Designing a nanobody against a Comamonadaceae gamma-glutamyl cyclotransferase

Target sequence: MTAPSDLHVFVYGTLRRGEANDINRLRPAPRYLGQARICGVLYDLGPYPGLVLGGTDPVLGEVYAIVPELERQLDAIEAVAPVPSGEYARRHVELVLDGRPLRCLVYEIDPLRVRGRPRINAGDWLQRR

Starting nanobody, numbered sequentially along the chain: DVQLQESGGGSVQAGGSLTLSCTASGLGYPILVMGWYRQAPGKERELIATINIFGRPYYKDSVQGRFIITRDNTGDNTKSTVTLQMNRLKPEDTAVYYCNTVAGPLAEETWGQGTRVTVSS

The predicted pose of the binder on its target:
Amino acid sequence: MTAPSDLHVFVYGTLRRGEANDINRLRPAPRYLGQARICGVLYDLGPYPGLVLGGTDPVLGEVYAIVPELERQLDAIEAVAPVPSGEYARRHVELVLDGRPLRCLVYEIDPLRVRGRPRINAGDWLQRR
Amino acid sequence: DVQLQESGGGSVQAGGSLTLSCTASGLGYPILVMGWYRQAPGKERELIATINIFGRPYYKDSVQGRFIITRDNTGDNTKSTVTLQMNRLKPEDTAVYYCNTVAGPLAEETWGQGTRVTVSS
């Protein structure tokens, strides 16, 4: 029997601490681990952002440890499961936090949904102006 | 058990408007997603619009710009009312519309009984 592994999520938009949809309001509560950067492009969709992974530009986000029940809730909220809308997809990214590698769930927007939308050049939803 | 109260629907001529409403309650858990599917005669049930606990909507392409989904919650999101304003209706929108919710720690679905919408040419 192997020890249970933690589940981790990288949040970059309205789920961030203090933002409109702060992940810390969900239950069972996540555990904050710190900030990290991943490679991608952050787009401004108005009330929320979309992330397209890849490239060399950094996107700032927050990393949380979560339990499977919260993962299911996040999937539902992002319309990935049980009924997928096609707007967002589950991805996993590798990142380093406090010297340790972590594999994190992230919700990537369909690139077709960001056509013509402005980029958030700072790579940080909190600096989107 | 989630309890769903569906209302609205009926018959309208093409170009008209109808409003559907669905209120979900009864679990003591947050209602994560609410929305509508529809099923036309001889067709599979299809997702047409949702709105999540944070107020972010999704629309099927064929209804984008014509249908508007809005959501009103209690403060702890354990009771929610969602409204689907259906504008510029077309005969192909004729279907039974089913309210759908996703709620609780296991993200379980609950379905309404369905509301008939008929759009005549």
């Amino acid at each position: 029997m192997t020890a249970p592994s933690d589940l981790h999520v990288f949040v970059y938009g309205t789920l961030r601490r203090g933002e409109a949809n702060d992940i810390n309001r969900l239950r069972p509560a996540p555990r904050y681990l710190g900030q990290a950067r991943i490679c991608g492009v952050l787009y401004d969709l108005g009330p929320y952002p979309g992330l397209v992974l890849g490239g060399t530009d950094p996107v700032l986000g927050e990393v949380y440890a979560i339990v499977p029940e919260l993962e299911r809730q996040l999937d539902a909220i992002e319309a990935v499961a049980p009924v997928p809308s096609g707007e967002y997809a589950r991805r996993h990214v590798e990142l380093v936090l406090d010297g340790r590698p972590l594999r994190c769930l992230v919700y990537e927007i369909d690139p077709l949904r960001v056509r013509g939308r402005p980029r958030i050049n700072a790579g940080d939803w909190l600096q989107r102006r | 058990d989630v309890q769903l109260q569906e209302s609205g629907g009926g018959s309208v001529q093409a170009g008209g408007s109808l409003t559907l409403s669905c209120t979900a309650s009864g679990l003591g858990y947050p209602i994560l997603v609410m929305g509508w599917y529809r099923q036309a005669p001889g067709k599979e049930r299809e997702l047409i619009a949702t709105i999540n606990i944070f107020g972010r909507p999704y629309y099927k392409d064929s209804v984008q710009g014509r249908f508007i989904i809005t959501r009103d919650n209690t403060g702890d999101n354990t009771k929610s009312t969602v409204t689907l304003q259906m504008n510029r209706l077309k005969p192909e929108d004729t279907a039974v519309y089913y309210c759908n919710t996703v709620a609780g720690p296991l993200a379980e679905e609950t379905w309404g009984q369905g509301t008939r919408v008929t759009v005549s040419s």

All structures and binding effects described here are inferred by computation, not measured.

1. What does N52E+R56V+Y58R+G104Y do to the starting nanobody, the first parent? Prediction: The variant underperforms badly in silico. In the parent's CDR2 loop, N52 hydrogen-bonds to the backbone of target I77, R56 lies against target Y48 and forms a salt bridge with target E78, and Y58 touches target S85. The variant cannot be placed reliably, so its contacts are unknown and no single swap can be blamed.

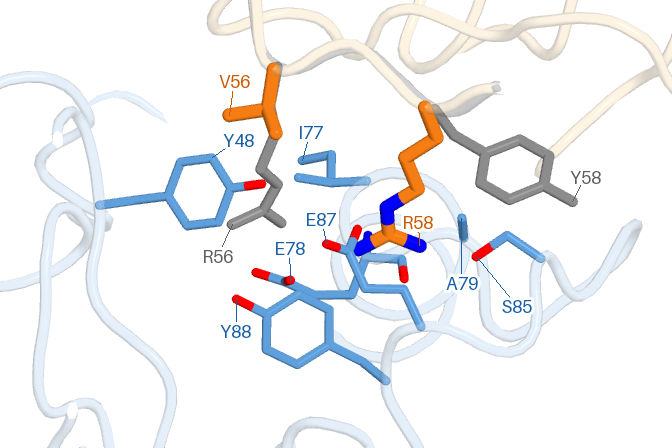
Y58R and R56V overlaid on the parent's pose, with old side chains gray, new ones orange and target residues, including Y48, E78 and S85, blue. Throughout, dashed lines are the polar contacts of just the one model drawn; the text counts only contacts that most of the models share.

2. How does V33W+R56M+G104N+P105Y fare? Prediction: It is strongly disfavored by the calculation. No dependable binding arrangement emerges. Methionine cannot keep the salt bridge from binder R56 to target E78, and tryptophan may be too large where binder V33 meets target A76, but both explanations are inferences.

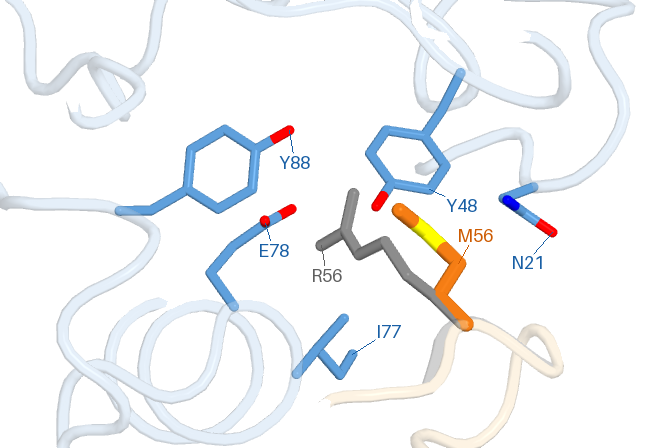
R56M overlaid on the parent's pose, near target Y48, I77 and E78.

3. What follows from L32Y+F54G+R56H+L106M? Prediction: The variant comes out behind the parent. Binder Y32 reaches target L26, Q73 and I77, binder H56 hydrogen-bonds to target Y48 and E87, and binder M106 meets target E69. However, the salt bridge to target E78 disappears, and binder positions 53 and 54 both release target I77, with G54 making only a backbone hydrogen bond to target N21. The new contacts apparently do not make up for these losses.

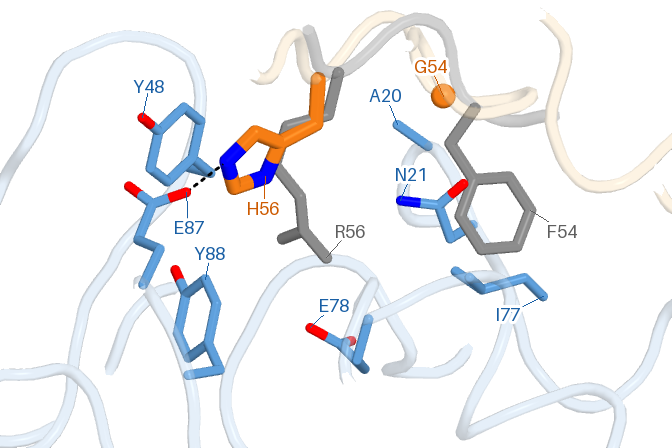
R56H and F54G with target N21, Y48, I77, E78 and E87.

4. What is the effect of V33T alone? Prediction: This CDR1 swap is expected to reduce affinity. Valine rests against target A76, whereas the similarly sized threonine hydrogen-bonds to its backbone. The binder's framework residue L47 also loses contact with target V83. Nonpolar packing may be worth more here than a hydrogen bond that requires a hydroxyl to shed water.

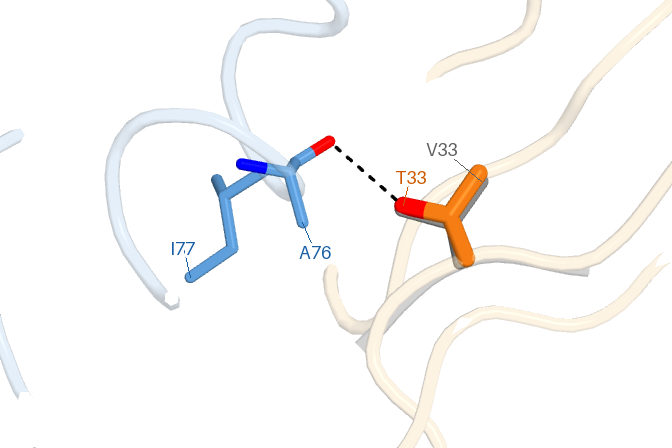
V33T beside target A76 and I77.

5. And P105Y alone? Prediction: It outperforms the parent in silico and is carried forward. Like the proline, this CDR3 tyrosine lies against target E69, while elsewhere binder R56 gains a hydrogen bond to the backbone of target I77. The local contacts explain little, though replacing a rigid proline may let the nanobody settle differently. Variant 2 contained the same swap, showing how companions can mask a useful change.

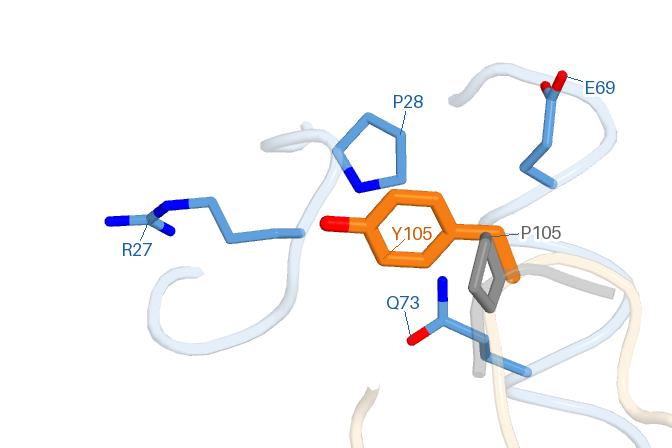
P105Y with target R27, P28, E69 and Q73.

6. How does L32I+F54Y+Y58L+Y105F compare with the new parent? Prediction: It comes out far behind. The parent's F54 sits among target L15, N21, L26 and I77, a largely nonpolar patch that might not welcome an added hydroxyl. The other swaps alter residues touching target E69, Q73, A76 and S85. With no trustworthy model of the bound variant, the cause remains open.

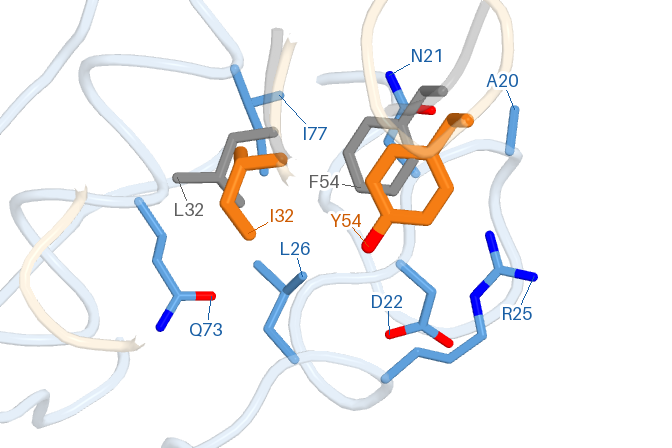
F54Y and L32I near target N21, L26, Q73 and I77.

7. What happens with P30R+R56K+Y58Q+L106N? Prediction: The set is favored by the calculation and becomes the parent. Binder R30 hydrogen-bonds to the backbone of target R25, where proline only grazed target Q73. Binder K56 stays against target Y48 but moves the salt bridge from target E78 to E87. Binder Q58 retains target S85, adds target A79 and also hydrogen-bonds to E87. Binder N106 trades packing against target R72 for a hydrogen bond.

Elsewhere, binder Y105 gains contact with target P28 and bonds through its backbone to target Q73, while binder V102 loosens from target P82. Better-matched polar partners plausibly explain the gain, though no swap is tested alone.

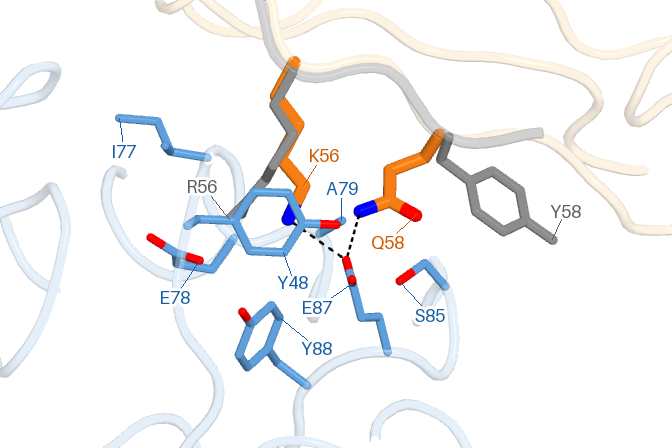
R56K and Y58Q with target Y48, E78, A79, S85 and E87.

8. Where does N52F+I53F+F54L+Y105G lead? Prediction: The combination is predicted to be highly deleterious. It yields no reliable complex. In the parent, residues 52 to 54 all touch target I77, and Y105 lies against target R27 and P28. Two new aromatic rings may crowd the I77 patch, phenylalanine lacks asparagine's hydrogen-bonding side chain, and glycine offers nothing to replace the tyrosine ring.

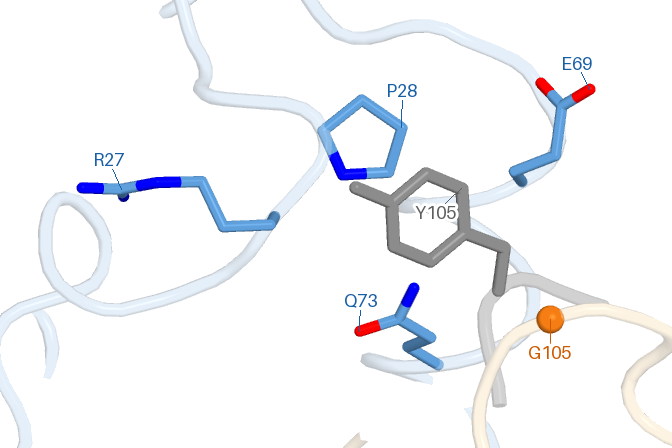
Y105G overlaid on the parent's pose, near target R27, P28, E69 and Q73.

9. What does Y29V+I53M+V102I+E108T bring? Prediction: These swaps are expected to enhance affinity, and all four pass into the next parent. Binder M53 keeps target I77 and extends to target L26. Binder I102 fits against target A76 and P82, which valine only brushed. Binder positions 29 and 108 make no lasting contact before or after. Longer nonpolar side chains filling gaps are thus the likeliest explanation, although the contributions cannot be separated.

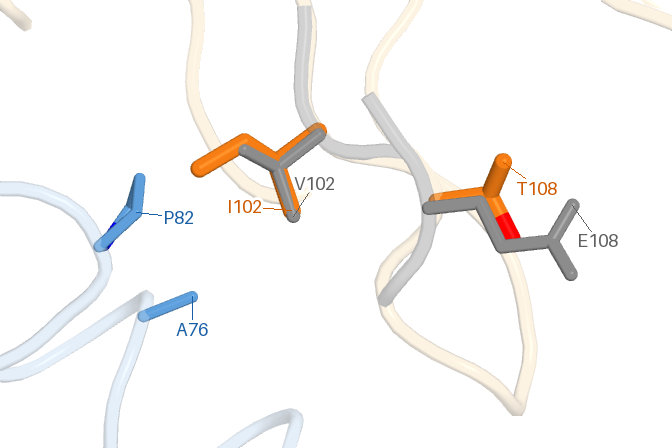
V102I and E108T with target A76 and P82.

10. How does the single swap V33I perform? Prediction: It underperforms by a wide margin in silico. Isoleucine keeps target A76 and reaches target A79, but binder Q58 loses both its own contact with A79 and its hydrogen bond to target E87. One extra carbon seems enough to displace a useful neighbor. Together with V33T, this suggests that both size and polarity matter here.

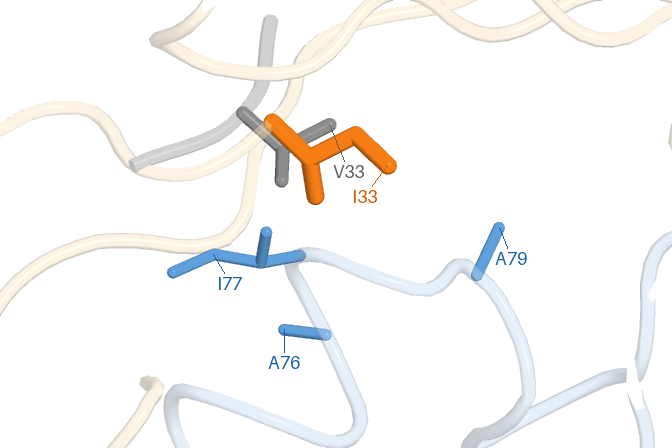
V33I beside target A76, I77 and A79.

11. What comes of N52Y+K56M+G104L+N106Y? Prediction: The calculation strongly disfavors it. The swaps replace three polar binder residues that engage the target's I77 backbone, E87 and R72, and put a side chain on a glycine close to target Q73. Lost polar pairing and crowding are both plausible, but the variant's placement is too uncertain to tell.

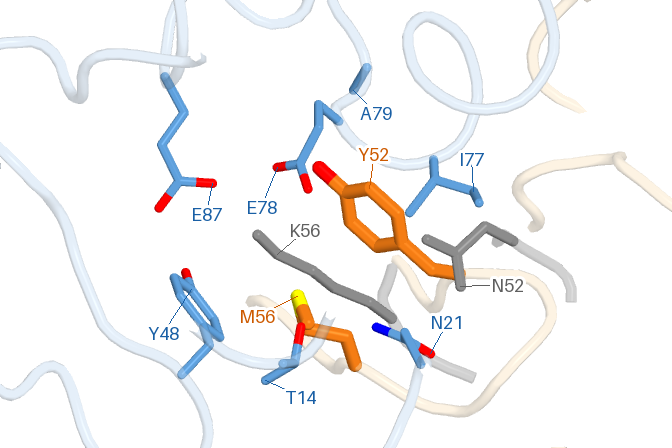
N52Y and K56M near target Y48, I77, E78 and E87.

12. What if CDR3 receives G104K+Y105D+N106R+E109T? Prediction: Affinity is expected to fall sharply. Again the model finds no convincing fit. Aspartate removes the ring that meets target R27 and P28, and arginine at binder position 106 could repel target R72. Every variant replacing binder G104 has fared poorly, but always with other swaps present, so a need for glycine is unproven.

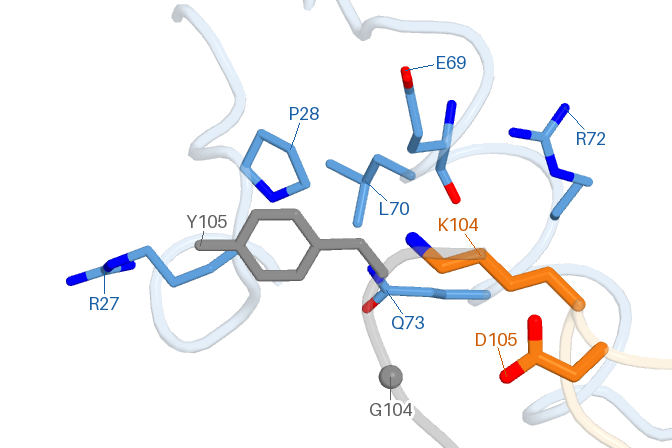
Y105D and G104K overlaid on the parent's pose, near target R27, E69, R72 and Q73.

13. How does R30N+K56Q+Y105G+N106S measure up? Prediction: It comes out well behind the parent. Binder N30 no longer holds the backbone of target R25, and binder Q56 loses the salt bridge to target E87 and only skims target Y48. Binder G105 gives up target R27 and P28, while binder S106 hardly reaches target R72. All four side chains are shorter and appear unable to span the gap.

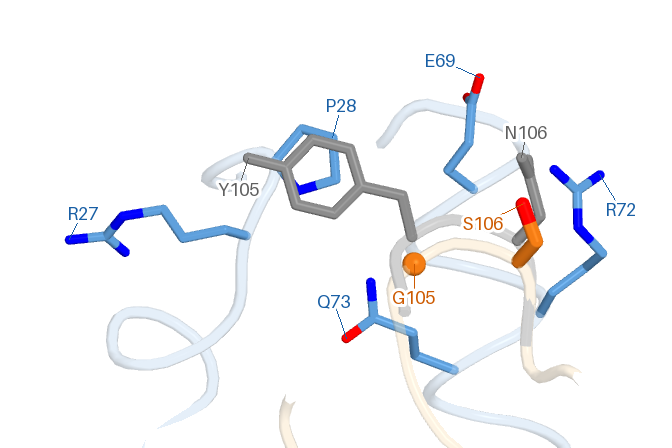
Y105G and N106S with target R27, P28, R72 and Q73.

14. What results from restoring four starting residues with R30P+K56R+Y105P+T108E? Prediction: The reversal is predicted to be strongly deleterious. Binder P30 loses the bond to target R25. Binder P105 keeps a backbone hydrogen bond to target Q73 but not the packing against target R27 and P28. Binder R56 pairs with target E78 instead of E87, and binder position 108 still has no steady partner. These four residues of the parent appear valuable as a group, though their shares are unknown.

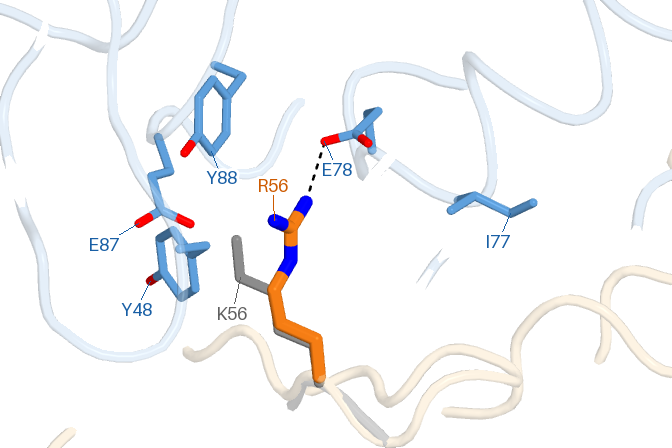
K56R with target Y48, E78 and E87.

15. What does K56I do by itself? Prediction: It greatly underperforms the parent in silico. Isoleucine loses target Y48 and the salt bridge to target E87, and only grazes target A20 and N21. The disturbance spreads: binder M53 leaves target I77, and binder Q58 leaves target A79 and S85. A new salt bridge from binder D61 to target R113 does not compensate. Lysine's reach and charge probably help hold CDR2 in place.

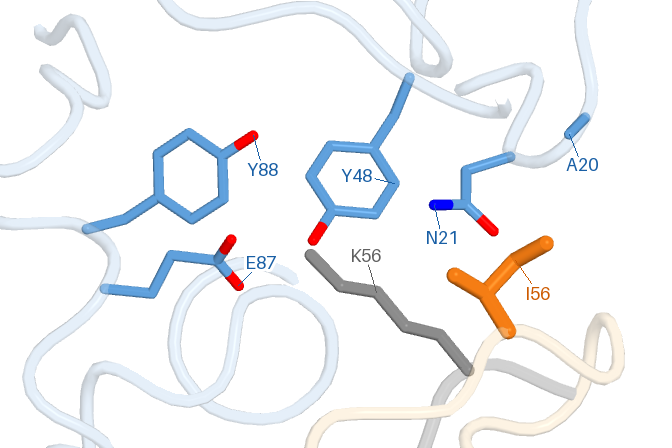
K56I with target A20, N21, Y48 and E87.

The best design overall is variant 9, which comes out far ahead of the start in the prediction and has a confidently modelled interface. It carries Y29V+P30R+I53M+R56K+Y58Q+V102I+P105Y+L106N+E108T.

Final sequence: DVQLQESGGGSVQAGGSLTLSCTASGLGVRILVMGWYRQAPGKERELIATINMFGKPQYKDSVQGRFIITRDNTGDNTKSTVTLQMNRLKPEDTAVYYCNTIAGYNATETWGQGTRVTVSS

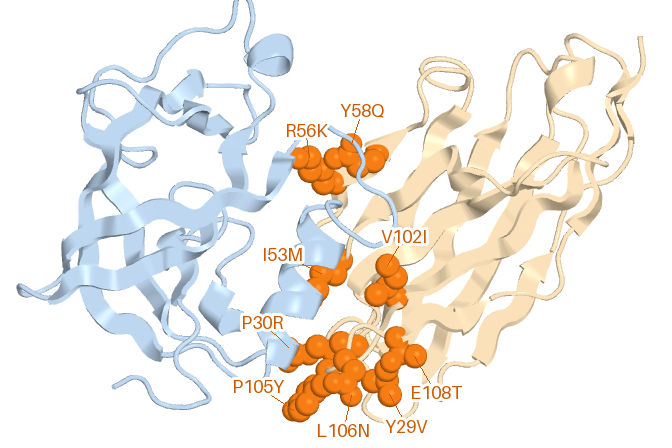
The final complex, with the target pale blue, the binder pale orange and side chains that differ from the start as orange spheres.

What does this target want from a binder? The predictions favor closely fitted nonpolar side chains: binder M53 and F54 around target I77, binder V33 on target A76, and binder I102 across target A76 and P82. Binder L32 covers target Q73, and the binder's framework residues Y37 and L47 cover target V83.

Around this packing, they favor polar side chains that reach specific partners. Binder K56 lies along target Y48 and joins binder Q58 in engaging target E87. Binder N52 and R30 bond to the target backbone at I77 and R25, respectively, and binder N106 bonds to target R72. At binder position 105, they favor tyrosine, which ends up against target R27 and P28.

Single swaps give the firmest guidance on the binder: prefer tyrosine to proline at 105, avoid threonine or isoleucine at 33, and do not trade lysine for isoleucine at 56. More tentatively, the predictions for combined swaps argue against bulky residues at 52 and 104, glycine at 54 or 105, and shortening the polar side chains that reach the target.